# A minibinder against a Bacillus DUF2513 protein

The binder covered a mostly helical surface of a DUF2513 domain-containing protein from Bacillus, where leucines and an isoleucine formed a nonpolar patch bordered by acidic residues and a histidine. The binder had 68 residues, and its second helix supplied most of the contacts.

Target sequence: MELKPEIVRDILLTIEATKPRNKILKLSDLHRFAVSKQYILDDVLYTVEKLVEAEFIKADLDKIEVGQMTYNGHMFLETIKDRNVWEKTKAVVSKVEGVSLSILTDVASSILKSYLIKE

Starting binder: GAEEIYKELLAVMKYFLEESDSAFRVRFMAEFAPEYLEEQGLEMTPEIAEVVKQLKEKAAALKAEEEQ

Here is the predicted structure of the unmutated complex.
Amino acid sequence: MELKPEIVRDILLTIEATKPRNKILKLSDLHRFAVSKQYILDDVLYTVEKLVEAEFIKADLDKIEVGQMTYNGHMFLETIKDRNVWEKTKAVVSKVEGVSLSILTDVASSILKSYLIKE
Amino acid sequence: GAEEIYKELLAVMKYFLEESDSAFRVRFMAEFAPEYLEEQGLEMTPEIAEVVKQLKEKAAALKAEEEQ
């Protein structure tokens, strides 16, 4: 099972956009997300697990309750919201087998830094 | 139709039963299947009920391993 970067970004964007603010996402919300984005459900669930392990989001996985982004999750999302950073990040990590969130985060941060230094 | 829904749901459930090593993802599927059928206005078949039982047993075993 491999992490899919686009699913990572879409989950974080969805949590950020969820109304009311700080709504807990449950079983039906996760399924609806997968259907609406045409993602494989198991990929979505795997990505949620990895985001919790990395402490980018808070969840009670025993109750199937996905809560808020952490500070680190917000900072990561702000880095990859920039389309240039994101497209370059995906291009770089597409050359790597078995992308982790650590690799994804490190690559995104490096690309943002390179734009700031050169520009 | 109903027959296609049952067939597709069963295939996905068996994938989780056979391929998943995550207590969370296996338990998700065990809880999802009854809720999905209810939303479709469909009743639980004996075959799907058996796989739900197997998913719950697998999730419990996986959770016990994670806590050791």
């Amino acid at each position: 099972m491999e992490l899919k970067p686009e699913i990572v970004r879409d989950i974080l964007l969805t949590i950020e956009a969820t109304k009311p603010r700080n709504k807990i996402l449950k079983l039906s919300d996760l399924h609806r997300f997968a259907v609406s984005k045409q993602y494989i459900l198991d990929d979505v669930l795997y990505t949620v697990e990895k985001l919790v392990e990395a402490e980018f989001i808070k969840a009670d996985l025993d109750k199937i309750e996905v809560g808020q982004m952490t500070y680190n999750g917000h900072m990561f999302l702000e880095t990859i919201k920039d389309r240039n950073v994101w497209e370059k990040t995906k291009a770089v990590v597409s050359k790597v087998e078995g992308v982790s969130l650590s690799i994804l985060t490190d690559v995104a941060s490096s690309i943002l830094k390179s734009y700031l230094i050169k520009e | 139709g109903a027959e296609e829904i049952y067939k597709e749901l069963l295939a996905v459930m068996k994938y989780f039963l056979e391929e998943s090593d995550s207590a969370f993802r296996v338990r998700f599927m065990a809880e999802f299947a009854p809720e999905y059928l209810e939303e479709q206005g469909l009743e639980m078949t004996p075959e799907i009920a058996e796989v739900v039982k197997q998913l719950k047993e697998k999730a419990a075993a996986l959770k016990a391993e994670e806590e050791q």

All structures here were modelled, and every effect on binding was a computed judgment of the interface, not a measurement. Each variant was made from the template, meaning the best design so far, and compared with it.

## The second helix and the acidic border

The binder's R25, in the second helix, formed salt bridges with target D42 and E49 and lay against L45, Y46 and E49. With R25V, predicted binding was far weaker, and no reliable complex emerged. Valine is short and uncharged, so it probably removed support that this template relied on.

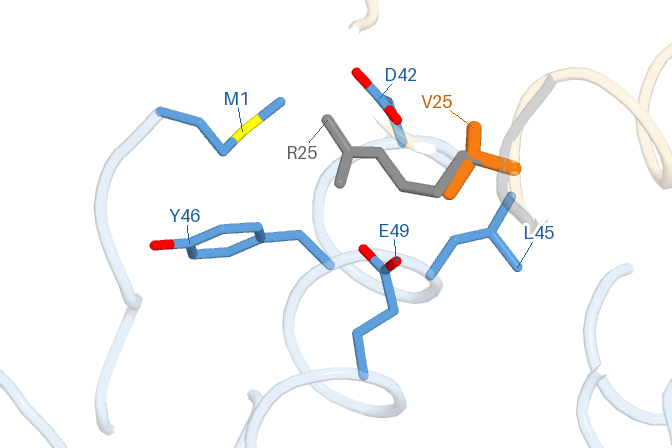
R25V laid onto the template's pose, with the old side chain gray, the new one orange and target M1, D42, L45, Y46 and E49 blue. The close-ups each come from a single predicted structure, whose polar contacts are dashed; the discussion ignores those that don't recur across predictions.

F32K replaced a ring farther along the helix that rested on target L27 and H31. The calculation strongly disfavored it and left the binder's placement uncertain. A charged amine was probably costly beside the target's leucine.

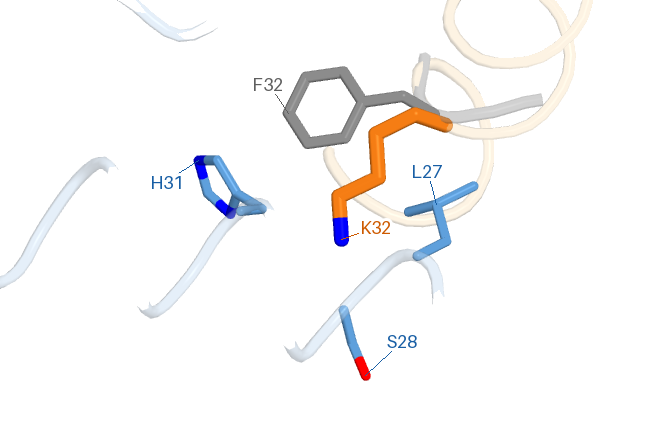
F32K overlaid on the template's pose, near target L27, S28 and H31.

Y15F/R25A removed both the arginine's salt bridges and the hydroxyl of first-helix Y15, a residue that hydrogen-bonded to target D42. The pair was predicted to impair binding severely, and gave no dependable pose. Losing two polar partners of D42 may have mattered, but the mutations' separate effects were unresolved.

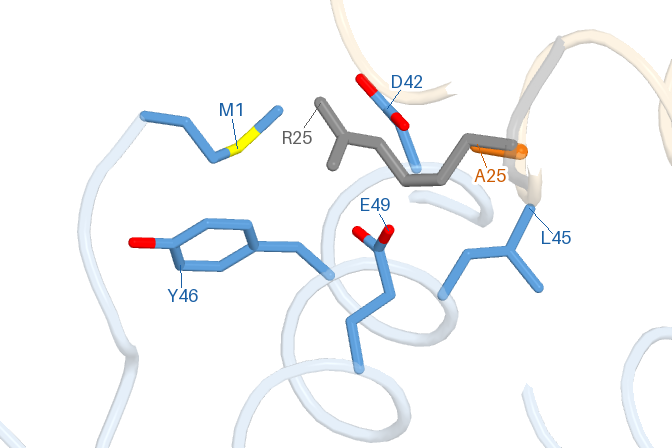
R25A overlaid on the template's pose, near target D42, L45, Y46 and E49.

## The nonpolar patch and its borders

F28V shortened a second-helix residue nestled among target L27, L30, L41, L45 and I64. Predicted binding fell sharply, with no convincing docked arrangement. Valine is also nonpolar, but presumably could not span the patch as the ring had.

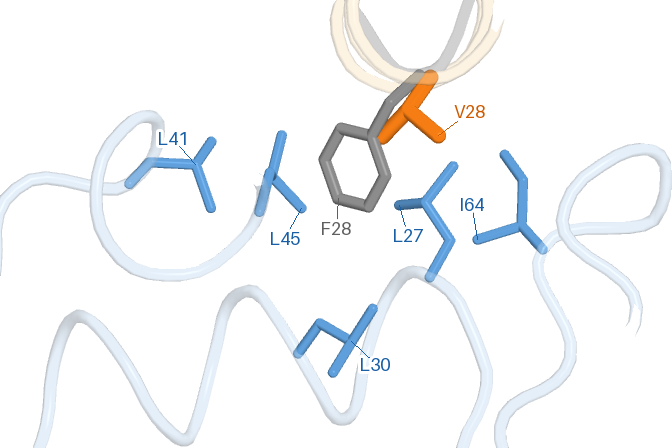
F28V on the template's pose, among target L27, L30, L41, L45 and I64.

One turn away, F24Y added a hydroxyl to a ring touching target L45, E49, L61 and I64. This variant was heavily disfavored by the calculation and could not be placed reliably. The site may have lacked room for the hydroxyl, or a partner to compensate for its burial.

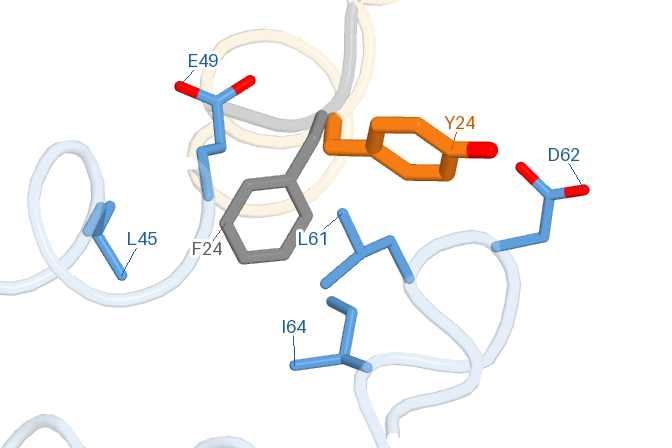
F24Y on the template's pose, beside target L45, E49, L61, D62 and I64.

F32N/K63A changed the ring contacting target L27 and H31, along with a third-helix lysine salt-bridged to target D62. Predicted binding was much weaker, and the pose was uncertain. Lost nonpolar packing, the lost charge pair or both could have been responsible.

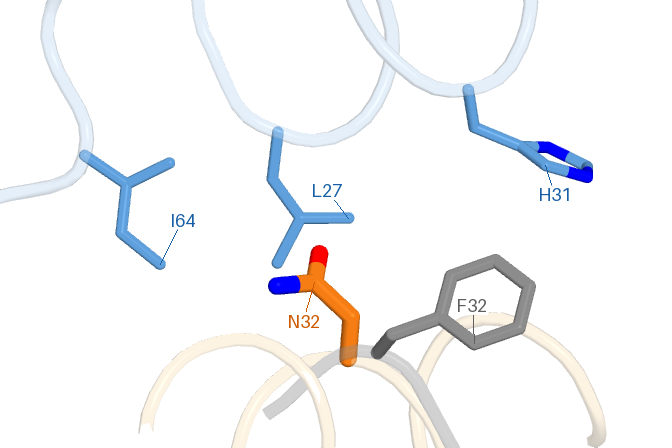
F32N on the template's pose, near target L27, H31 and I64.

F24E put a carboxylate where the ring had met target L45, E49, L61 and I64. It was predicted to impair binding greatly. No trustworthy complex resulted, but an acid would be expected to fare poorly between leucines and close to another glutamate.

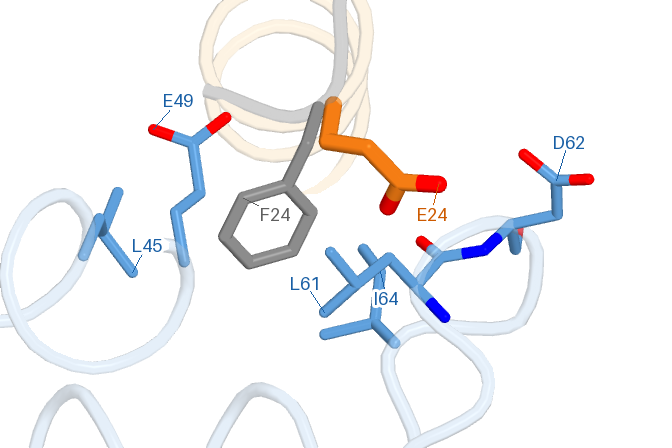
F24E on the template's pose, beside target L45, E49, L61, D62 and I64.

R25H exchanged the arginine bridging target D42 and E49 for histidine. The calculation disfavored it by a wide margin, without settling on a pose. Shorter and mostly neutral, histidine probably could not replace the arginine's contribution in this template.

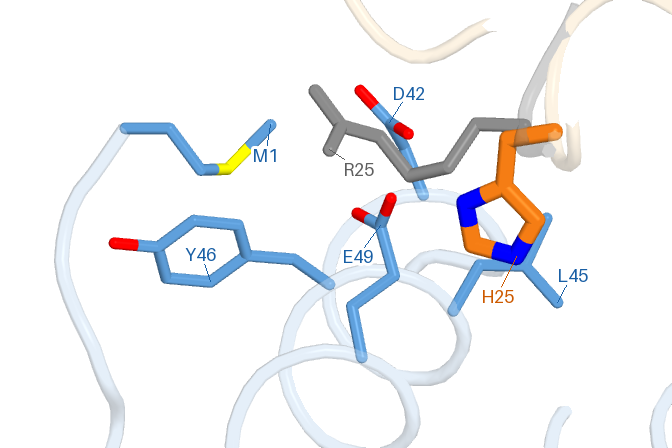
R25H on the template's pose, near target D42, L45, Y46 and E49.

## Around target L27 and I64

E31L altered a second-helix glutamate that only grazed target L27 and I64. Predicted binding was stronger, and this variant became the template. The new leucine packed against target I64, plausibly extending the nonpolar contact. Meanwhile, the binder's R27 traded its salt bridge with target D62 for a hydrogen bond to that residue's backbone.

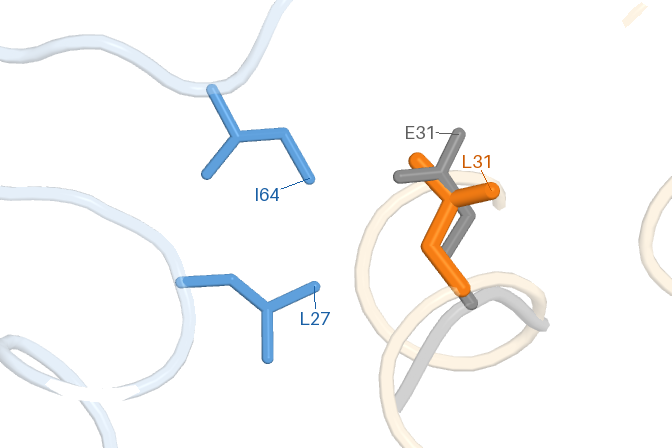
E31L beside target L27 and I64.

A turn farther on, E35H replaced a glutamate lying against target L27. Predicted binding was essentially unchanged, so the template kept E35. The histidine touched both target L27 and S28, but the added contact apparently offered little.

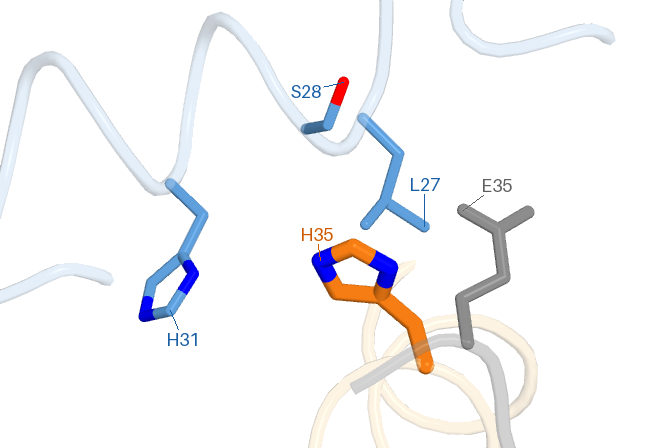
E35H near target L27, S28 and H31.

The binder's F24 now contacted target V48 as well as L45, E49, L61 and I64, and F24K replaced it with lysine. The calculation strongly disfavored this, yielding no reliable placement. Any attraction to target E49 seemingly failed to offset losing the ring and burying a charge.

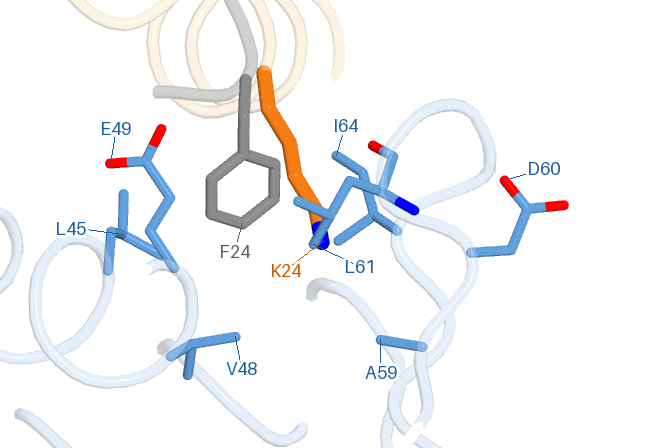
F24K on the template's pose, among target L45, V48, E49, L61 and I64.

F24A cut the same ring, with its contacts around target L45 and L61, back to a methyl group. Predicted binding was far weaker and the complex poorly defined. Because alanine adds no polar group, this suggested that the ring's packing itself mattered.

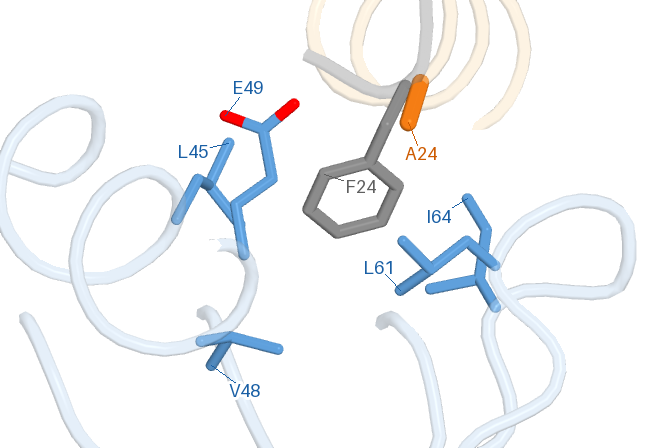
F24A on the template's pose, among target L45, V48, E49, L61 and I64.

F32L put a branched aliphatic side chain in place of the ring on target L27 and H31. It was predicted to improve binding greatly, and joined E31L in the template. Leucine kept both contacts, while binder L31 gained packing against target L27, and binder R25 against target E49. The smaller nonpolar residue may have let the helix seat more snugly.

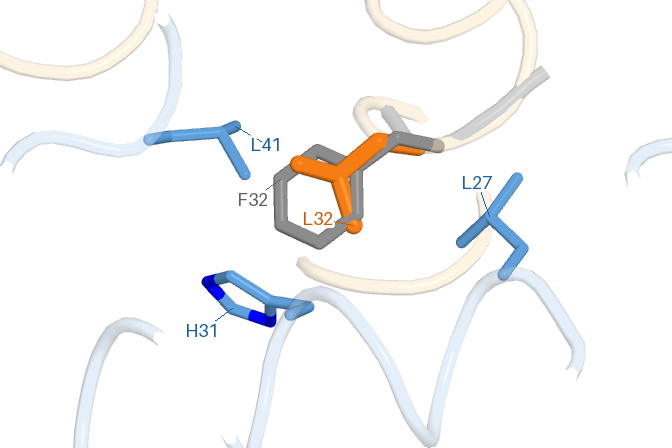
F32L near target L27, H31 and L41.

## Along the second helix

R25K/F28D changed the arginine paired with target D42 and E49, and the ring contacting target L27, L30, L41, L45 and I64. Predicted binding dropped steeply, leaving no credible pose. Aspartate in the nonpolar patch was a likely cause, although the lysine's share could not be separated.

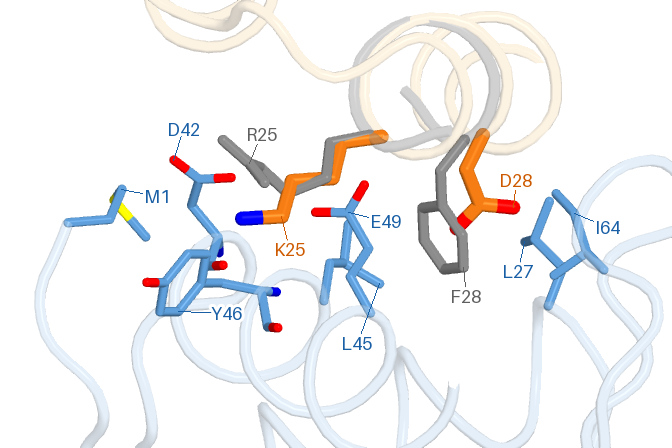
R25K/F28D on the template's pose, near target L27, D42, L45, E49 and I64.

F28V was then made in the template carrying both new leucines, where the ring still spanned the same patch. The calculation again strongly disfavored it, and placement was unreliable. The neighboring leucines apparently could not compensate for the missing bulk.

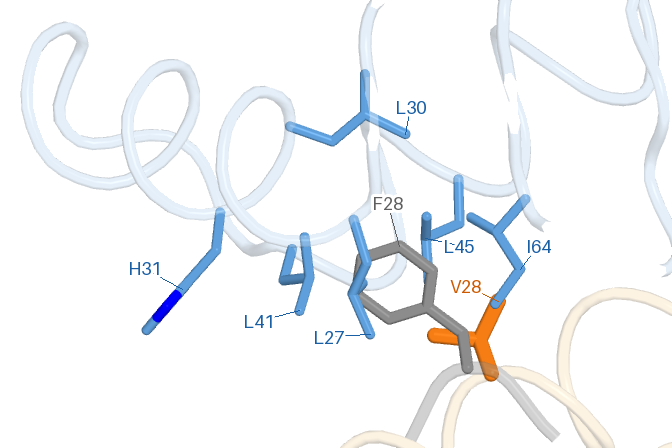
F28V among target L27, L30, H31, L41, L45 and I64.

E35Q neutralized a glutamate that by now only brushed target L27. The calculation was about indifferent, and the mutation was not kept. Glutamine made the same marginal contact, suggesting that charge mattered little at this edge.

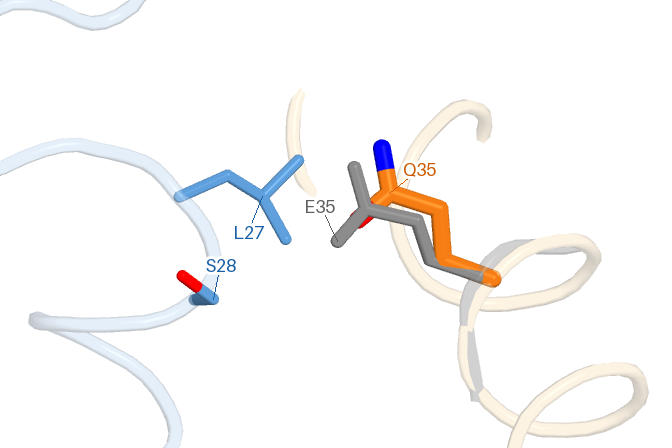
E35Q near target L27 and S28.

## The first helix and target D42

F16W enlarged a first-helix ring that, in this template, rested on target D42. Predicted binding was much weaker. Tryptophan reached target L41, D42 and L45, and binder K63 gained packing against target D62, but binder Y15 lost both its hydrogen bond and its packing with D42. The larger ring may have displaced its neighbor, at a cost that the added contacts did not repay.

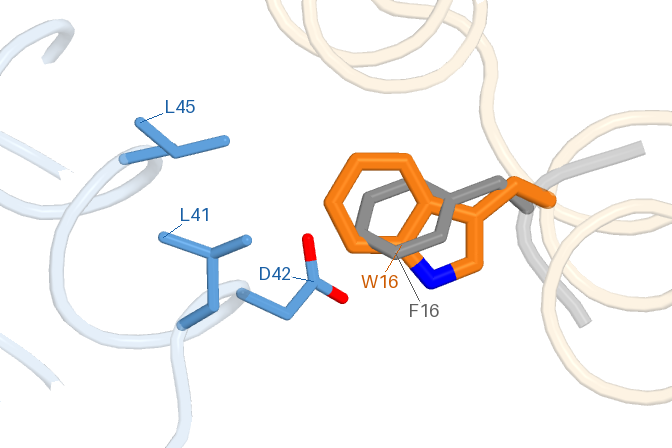
F16W beside target L41, D42 and L45.

V12E/R25A changed a first-helix valine with no consistent target contact, together with the arginine that bridged target D42 and E49 and lay against L45 and Y46. The pair was predicted to improve binding and became the template. Binder E12 only skimmed target L41, and A25 scarcely reached target D42 and L45. Elsewhere, binder F16 gained packing against target L41 and L45, and binder R27 against target D62.

Closer nonpolar packing may have offset the lost salt bridges, but the contacts did not fully explain the gain, and neither mutation was tested alone. R25A had been strongly disfavored alongside Y15F in the starting design, so the partner mutation, the intervening leucines or both probably made the difference.

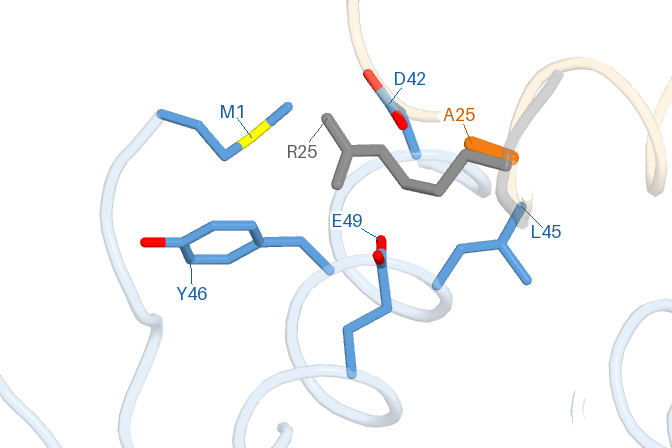
R25A near target M1, D42, L45, Y46 and E49.

## The whole interface

The best design carried V12E/R25A/E31L/F32L. Its interface was modelled with confidence, and its predicted binding was far stronger than that of the start.

Final binder: GAEEIYKELLAEMKYFLEESDSAFAVRFMALLAPEYLEEQGLEMTPEIAEVVKQLKEKAAALKAEEEQ

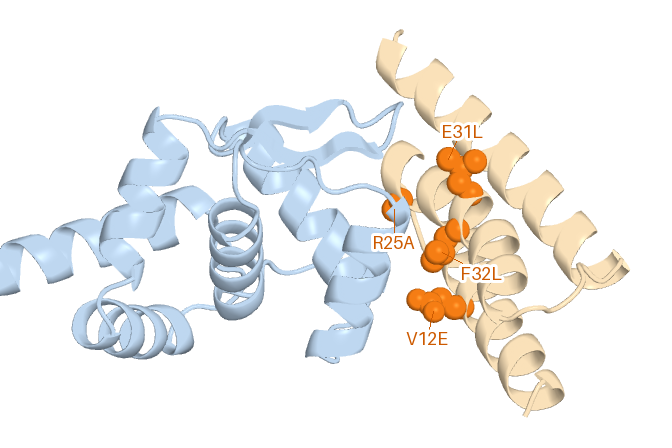
The final complex, with the target pale blue, the binder pale orange and side chains that differ from the start as orange spheres.

The predictions favored a binder that covered the target's nonpolar patch with well-fitted hydrophobic side chains. Binder F24 and F28 formed the center, and every variant replacing either was strongly disfavored, even the modest F24Y. Leucine was preferred at binder positions 31 and 32, beside target L27, whereas position 35 accepted glutamate, histidine or glutamine about equally.

Around that center, the favored design kept hydrogen bonds from binder Y15 to target D42, S22 to target E49 and R27 to the backbone of target D62. Binder K63 paired with D62, and Y36 rested on target H31, though none of these contacts was tested in isolation. Binder position 25 depended on context: the starting design appeared to need its arginine, yet the best design had alanine there, together with E12.

The calculations argued against small or charged residues at binder positions 24 and 28, lysine and possibly other polar residues at 32, and tryptophan in place of F16.